User: The target is a phage integrase N-terminal SAM-like domain-containing protein from Haloarculaceae.

Target sequence: MDLDDRLSEYEAILKYFDEKESSLSDDVLELNQRVLRFFFIEAFPDLSPKETTTEHVRDFLSQLDERDLKHSSKRRYLEVLSAFFSYSLRDEDIGAISFNPPGIVLKTYPRKPESEQ

Starting nanobody, numbered sequentially along the chain: DVQLVESGGGLVQAGGSLRLSCAASGFTFSKYSMYWGRQAPGKGREWVSGITATGSYAAYASSVKGRFTISRDNAKNTLYLQMNNLKPEDTALYYCVKTNGSGGGRLRDVSYFDYWGQGTQVTVSS

Backbone model:
Amino acid sequence: MDLDDRLSEYEAILKYFDEKESSLSDDVLELNQRVLRFFFIEAFPDLSPKETTTEHVRDFLSQLDERDLKHSSKRRYLEVLSAFFSYSLRDEDIGAISFNPPGIVLKTYPRKPESEQ
Amino acid sequence: DVQLVESGGGLVQAGGSLRLSCAASGFTFSKYSMYWGRQAPGKGREWVSGITATGSYAAYASSVKGRFTISRDNAKNTLYLQMNNLKPEDTALYYCVKTNGSGGGRLRDVSYFDYWGQGTQVTVSS
């Protein structure tokens, strides 16, 4: 699977895909690349994983609303981001990532849209 | 202690090729991503290329993409940089580089790199 050149300039992203290549299907790997590209290339260019805050993640969700993504798709995007940060937080070689902002946001993100609760 | 020893530099005419090697010791080489950096005369250090622990993914600075190829041999604890179509602006001291945790920043930010070898000089004449 070819990784986007812009994503490959981030150490944490290179390492994440190197780790996940043997355990995830090609379709899931493509989803992961798409989500990380939206976040780190399109929504917040030049934002590093260590600088990411819960406000960035909430802003990201608002940007996805402008693209008319369904609630389930937004939740899936959060799950991908959370998996990336969970990996990065535990990797000693990356370092300096101390918490998982998308994981925090996901904990309070309803499984159903607010209109159906 | 981490030791990184570069070799393979030299004087070459523009359009030529060189292959750099880096012998690594003092850590489990196959568990870490590895990088090449360089420093041109009177300039700051810059990132050149990186390769993941397994060698499955590589990244390049835009100034060298398509001309340089990074590779590794984990059985020999050796990192390589094949440099083709060399240009005078490639003249620099080339370093084998390892991080010890950068916070996942962009590879262009060389403050990110903790261990630099002694360097091997590459000089490209016009």

Reply: All structures and binding effects here are computed, and only experiments could confirm them.

User: What happens with S to F at position 33 and Y to R at position 35, both in CDR1?

Reply: The predicted effect is positive, and this variant becomes the best design so far. Binder S33 only grazes target K15 and D93, whereas F33 packs against target E11 and L14. At binder position 35, a hydrogen bond to E11 becomes a salt bridge. Added nonpolar surface and a complementary charge could both help, but their effects cannot be separated.

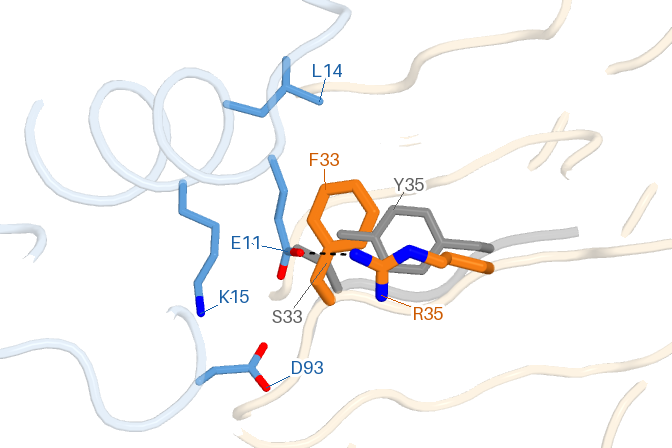
Replacements S to F at position 33 and Y to R at position 35 near target E11, L14, K15 and D93, with old side chains gray, new ones orange and target residues blue. Dashes in these pictures mark polar contacts in a single prediction; only those that persist from model to model count as bonds in the text.

User: Next, Y to V at position 57 in CDR2 and G to F at position 104 in CDR3?

Reply: This variant ranks far lower, with no reliable binding pose. Binder Y57 lies across target L3, F17, D18 and E21, a span valine probably cannot cover. Binder G104 makes a backbone hydrogen bond with target K50, where a ring may not fit. Neither replacement is kept.

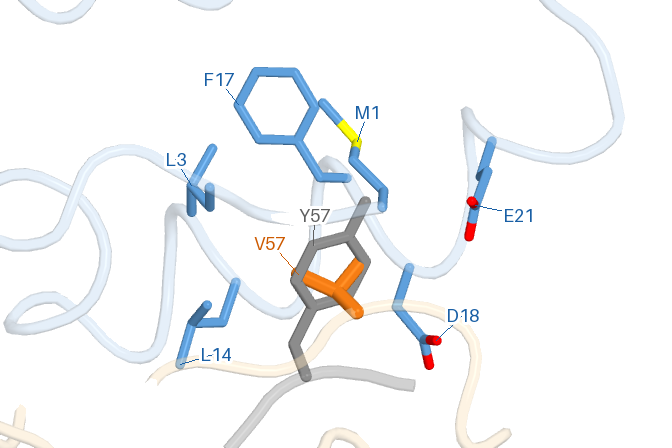
Y to V at position 57, with target L3, F17, D18 and E21.

User: What about S to T at position 56 in CDR2 and L to S at position 107 in CDR3?

Reply: Predicted affinity decreases, so both are dropped. Binder T56 rests against target E21, which serine hardly reaches. Binder S107 hydrogen-bonds to the backbone of target S8 and E9, but lacks leucine's packing against E9. Binder Y32 and G101 also lose contacts with target D93, which may outweigh the new bonds.

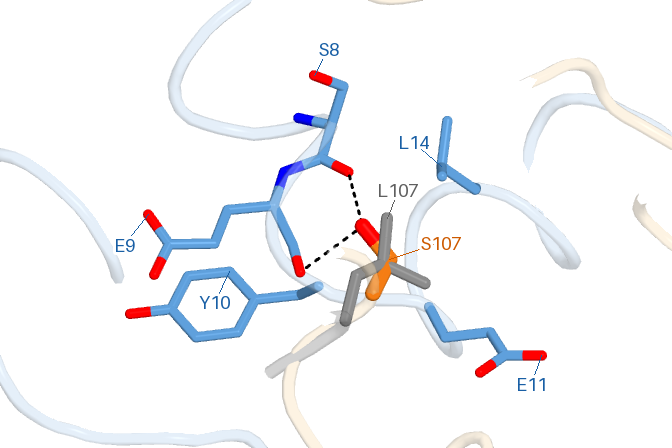
L to S at position 107, beside target S8, E9 and E11.

User: And T to D at position 52 in CDR2, with R to K at position 106 in CDR3?

Reply: The pair is predicted to impair binding severely and is discarded; no dependable pose emerges. Binder T52 packs against target L14 and hydrogen-bonds to D18, so aspartate would probably put like charges together. Lysine retains the charge of binder R106, but may not reproduce its salt bridge to target E9 alongside its hydrogen bond and packing with Y10.

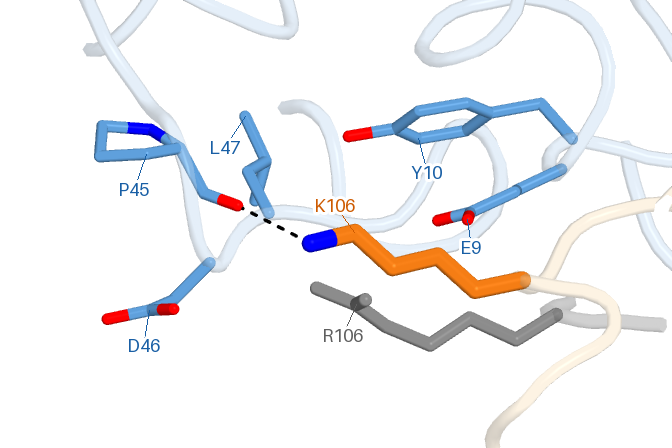
R to K at position 106, near target E9 and Y10.

User: How do A to G at position 53 in CDR2 and L to P at position 107 fare?

Reply: Predicted affinity is essentially unchanged, and the best design so far stays as it is. Binder residue 53 only brushes target D18 either way. Binder P107 still packs against target E9 but loses the E11 contact and, having no amide hydrogen, the backbone bond to E9. Binder R106 also loses its salt bridge. New contacts from binder F33 to target K15 and D93 may compensate.

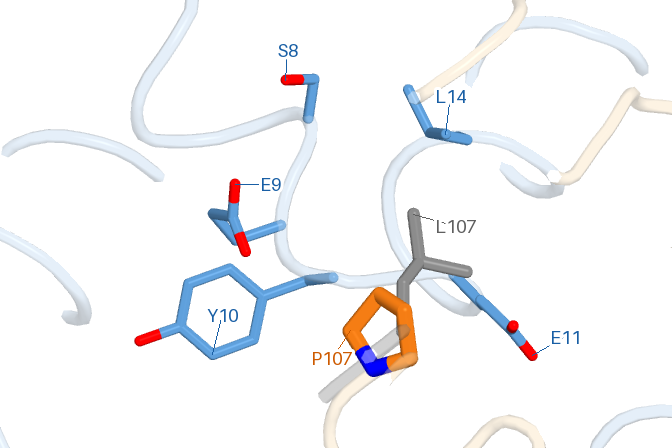
L to P at position 107, beside target E9 and E11.

User: What about Y to H at position 32 in CDR1 and A to P at position 53?

Reply: This variant ranks higher and becomes the best design so far. Binder H32 keeps tyrosine's packing against target D93 and adds a hydrogen bond. Binder P53 packs against target K15, as F33 now does too. Histidine plausibly suits the acidic neighbor, while proline may stiffen CDR2 and cover the nonpolar stem of the lysine.

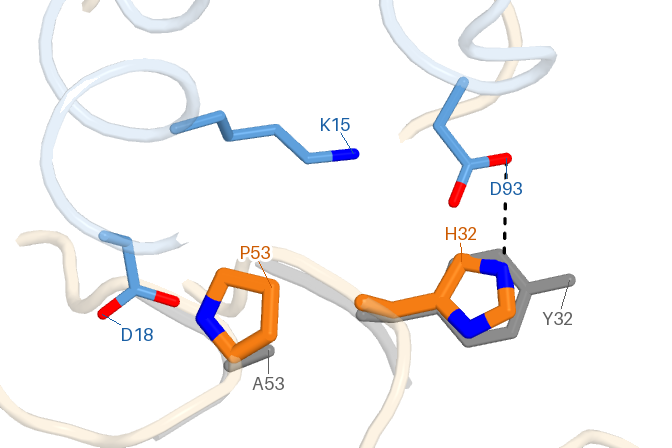
Y to H at position 32 and A to P at position 53, with target K15, D18 and D93.

User: Now R to Y at position 106 and L to H at position 107?

Reply: The predicted effect is strongly negative, so neither is retained. With no trustworthy pose, only the old contacts offer clues. Tyrosine cannot replace the salt bridge from binder R106 to target E9, and the more polar histidine may fit poorly where binder L107 packs against target E9 and E11.

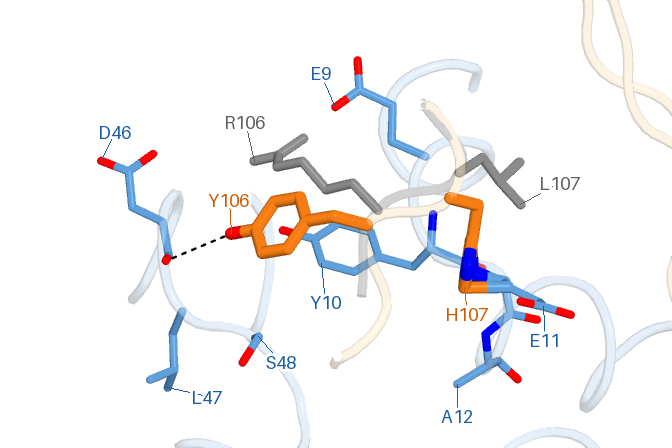
R to Y at position 106 and L to H at position 107, near target E9, Y10 and E11.

User: What if R to Y at position 106 comes with G to M at position 103 in CDR3?

Reply: Predicted affinity falls sharply, and the pair is set aside. Binder M103 packs against target P49, I94 and I97, but glycine's backbone bonds to target A12 and I94 disappear. Binder Y106 makes no lasting contact, giving up arginine's hold on target E9 and Y10. Both variants with Y106 fare badly, which casts suspicion on it without isolating it.

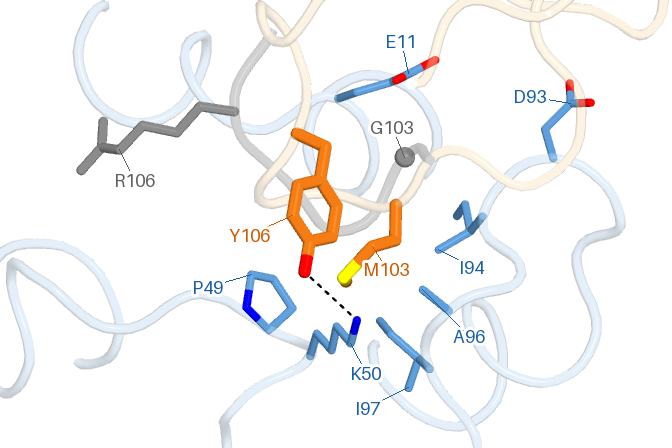
G to M at position 103 and R to Y at position 106, with target P49, I94 and I97.

User: And G to M at position 103 with S to I at position 56?

Reply: These replacements are predicted to improve binding and join the best design so far. Here binder M103 packs against target E11, K15, D93 and I94, with backbone bonds to D93 and I94. Binder I56, like serine, only skims target D18 and E21, while framework W47 of the binder gains a hydrogen bond to target E11. The contacts suggest that flexible methionine fills space between the target's helix and loop, though I56 may contribute too.

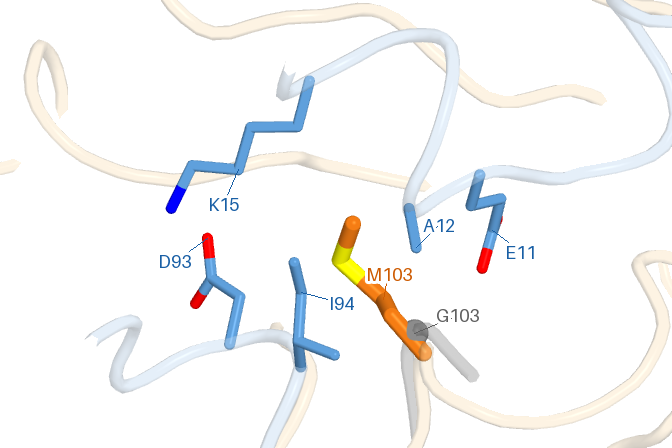
G to M at position 103, among target E11, K15, D93 and I94.

User: What does T to V at position 99 in CDR3 do alone?

Reply: Predicted affinity increases, so V99 enters the best design so far. Binder T99 hydrogen-bonds to target D93, whereas valine packs against it; binder F33 also loses contact with target L14. These contacts do not readily explain the gain. Possibly a similarly sized side chain without a hydroxyl is easier to bury here.

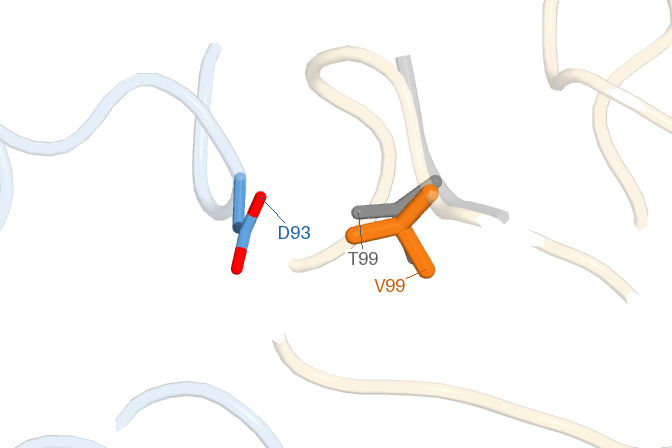
T to V at position 99, beside target D93.

User: How about F to W at position 33 and G to F at position 101 in CDR3?

Reply: The variant ranks much lower and is dropped, with no convincing pose. Binder F33 fits against target E11 and K15, where tryptophan may be too large. Binder G101 bonds backbone to backbone with target E92 and D93, a close approach that a ring could obstruct.

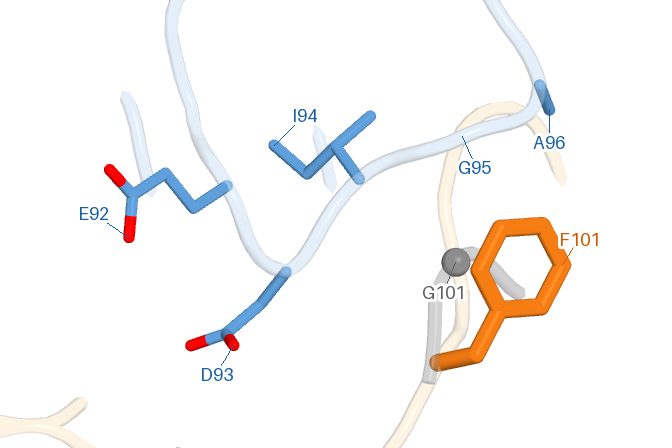
G to F at position 101, near target E92 and D93.

User: Next, S to A at position 102 and R to Q at position 108, both in CDR3?

Reply: The predicted effect is negative, so both are left out. Binder A102 preserves the backbone bond to target D93, and binder G101 gains one to target A96. Neutral Q108, however, has no stable contact in place of arginine's salt bridge to target E9, making that loss the likelier cause.

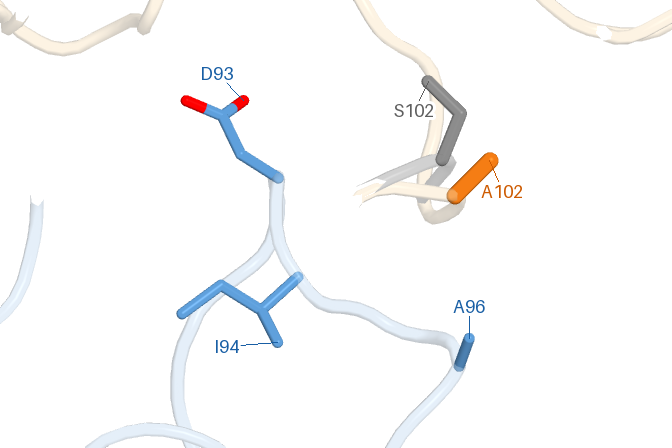
S to A at position 102, with target D93, I94 and A96.

User: What about M to G at position 103 and G to F at position 105 in CDR3?

Reply: Together they are predicted to impair binding greatly, and neither is kept. Binder G103 retains the backbone bond to target I94 but loses all of methionine's packing. Binder F105 leans against target S48 and K50, which glycine scarcely touches, while binder G104 loses its bond to K50. The ring may displace CDR3, compounding the lost packing.

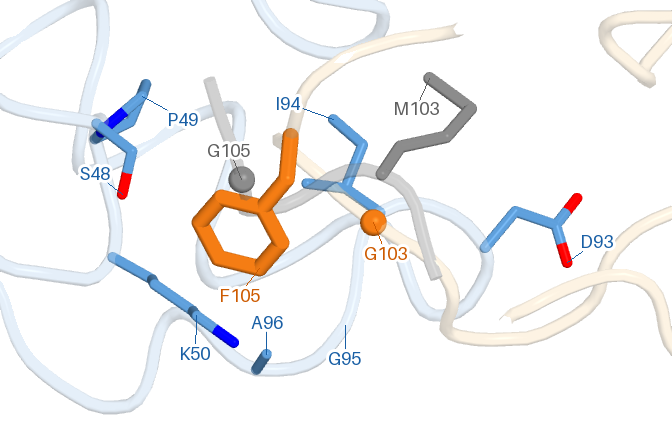
M to G at position 103 and G to F at position 105, with target S48, K50, D93 and I94.

User: And K to R at position 31 in CDR1, with V to F at position 99?

Reply: Predicted affinity drops steeply, so the best design so far stands. Binder residue 31 goes from marginal contact to a hydrogen bond with target K15 involving the backbone. Binder F99 packs against target E11 instead of D93, and binder G101 loses its backbone bonds to target E92 and D93. The larger ring may push these loops apart.

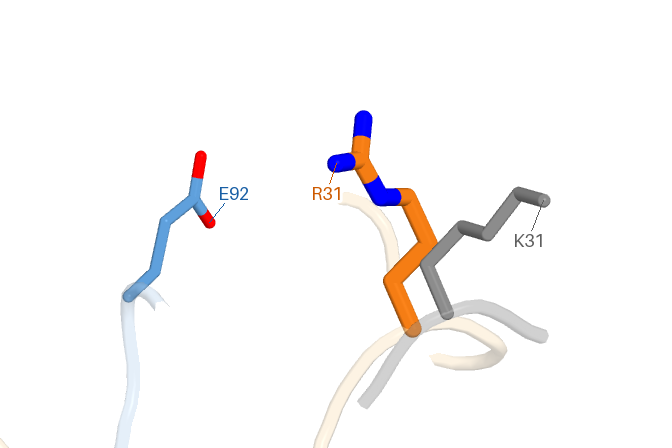
K to R at position 31, with target E92.

User: What comes of P to R at position 53 and G to K at position 105?

Reply: This variant ranks far lower and is not adopted. Binder R53 trades proline's packing against target K15 for a salt bridge to target E19. Binder K105 makes only glancing contact with target E9, Y10 and E11. Binder F33 and V99 lose contacts with target D93, and W47 with E11, so the new charge pair apparently cannot offset the wider disruption.

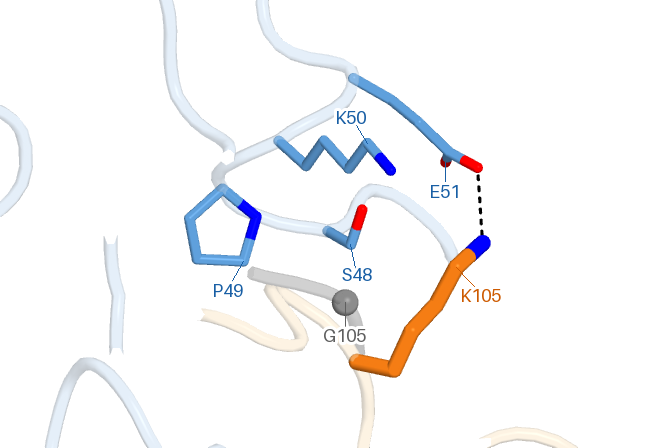
G to K at position 105, near target S48, P49 and K50.

User: What does P to G at position 53 do alone?

Reply: The predicted effect is strongly negative, so proline stays. Binder G53 loses the packing against target K15 and only grazes D18. Glycine makes little difference in the earlier variant where it replaces alanine, alongside P107, but alanine lacks that packing too. This suggests that proline's contact, its rigidity or both matter in the present design.

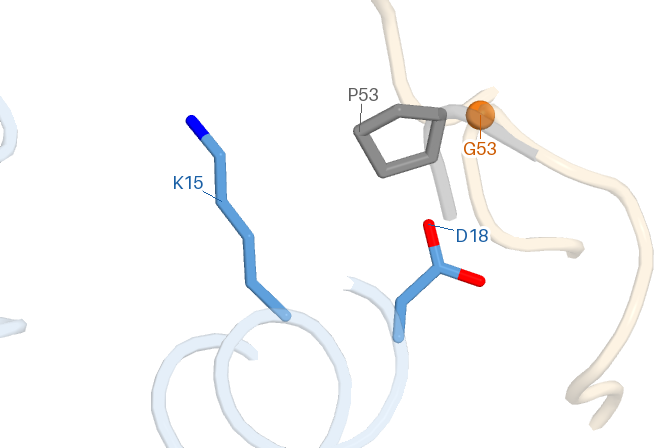
P to G at position 53, with target K15 and D18.

User: Which design is best overall, and what does this target want from a binder?

Reply: The best carries binder H32, F33, R35, P53, I56, V99 and M103. It ranks far higher than the start, with a confidently predicted interface.

Final sequence: DVQLVESGGGLVQAGGSLRLSCAASGFTFSKHFMRWGRQAPGKGREWVSGITPTGIYAAYASSVKGRFTISRDNAKNTLYLQMNNLKPEDTALYYCVKVNGSMGGRLRDVSYFDYWGQGTQVTVSS

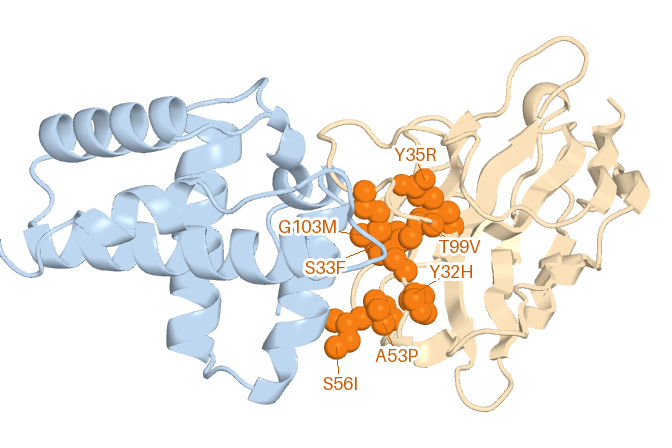
The final complex, with the target pale blue, the binder pale orange and side chains that differ from the start as orange spheres.

Along the target's helix from E11 to E21, the predictions favor close packing with well-placed polar partners. Binder R35 pairs with target E11, binder F33 and P53 cover target K15, binder T52 and T54 hydrogen-bond to target D18, and the ring of binder Y57 spans target L3, L14 and F17.

At the target's loop from E92 to I94, they favor hydrogen-bonding H32, compact nonpolar V99 and flexible M103 on the binder, with backbone bonds from its residues 101 to 104. Binder R106 and R108 suit target Y10 and E9, respectively.

The predictions argue against bulky replacements at binder positions 99, 101, 104 and 105, an acid facing target D18, shrinking binder Y57, and giving up P53 or either CDR3 arginine. Only positions 53 and 99 are changed alone, so the other preferences remain inferences from paired replacements and contacts.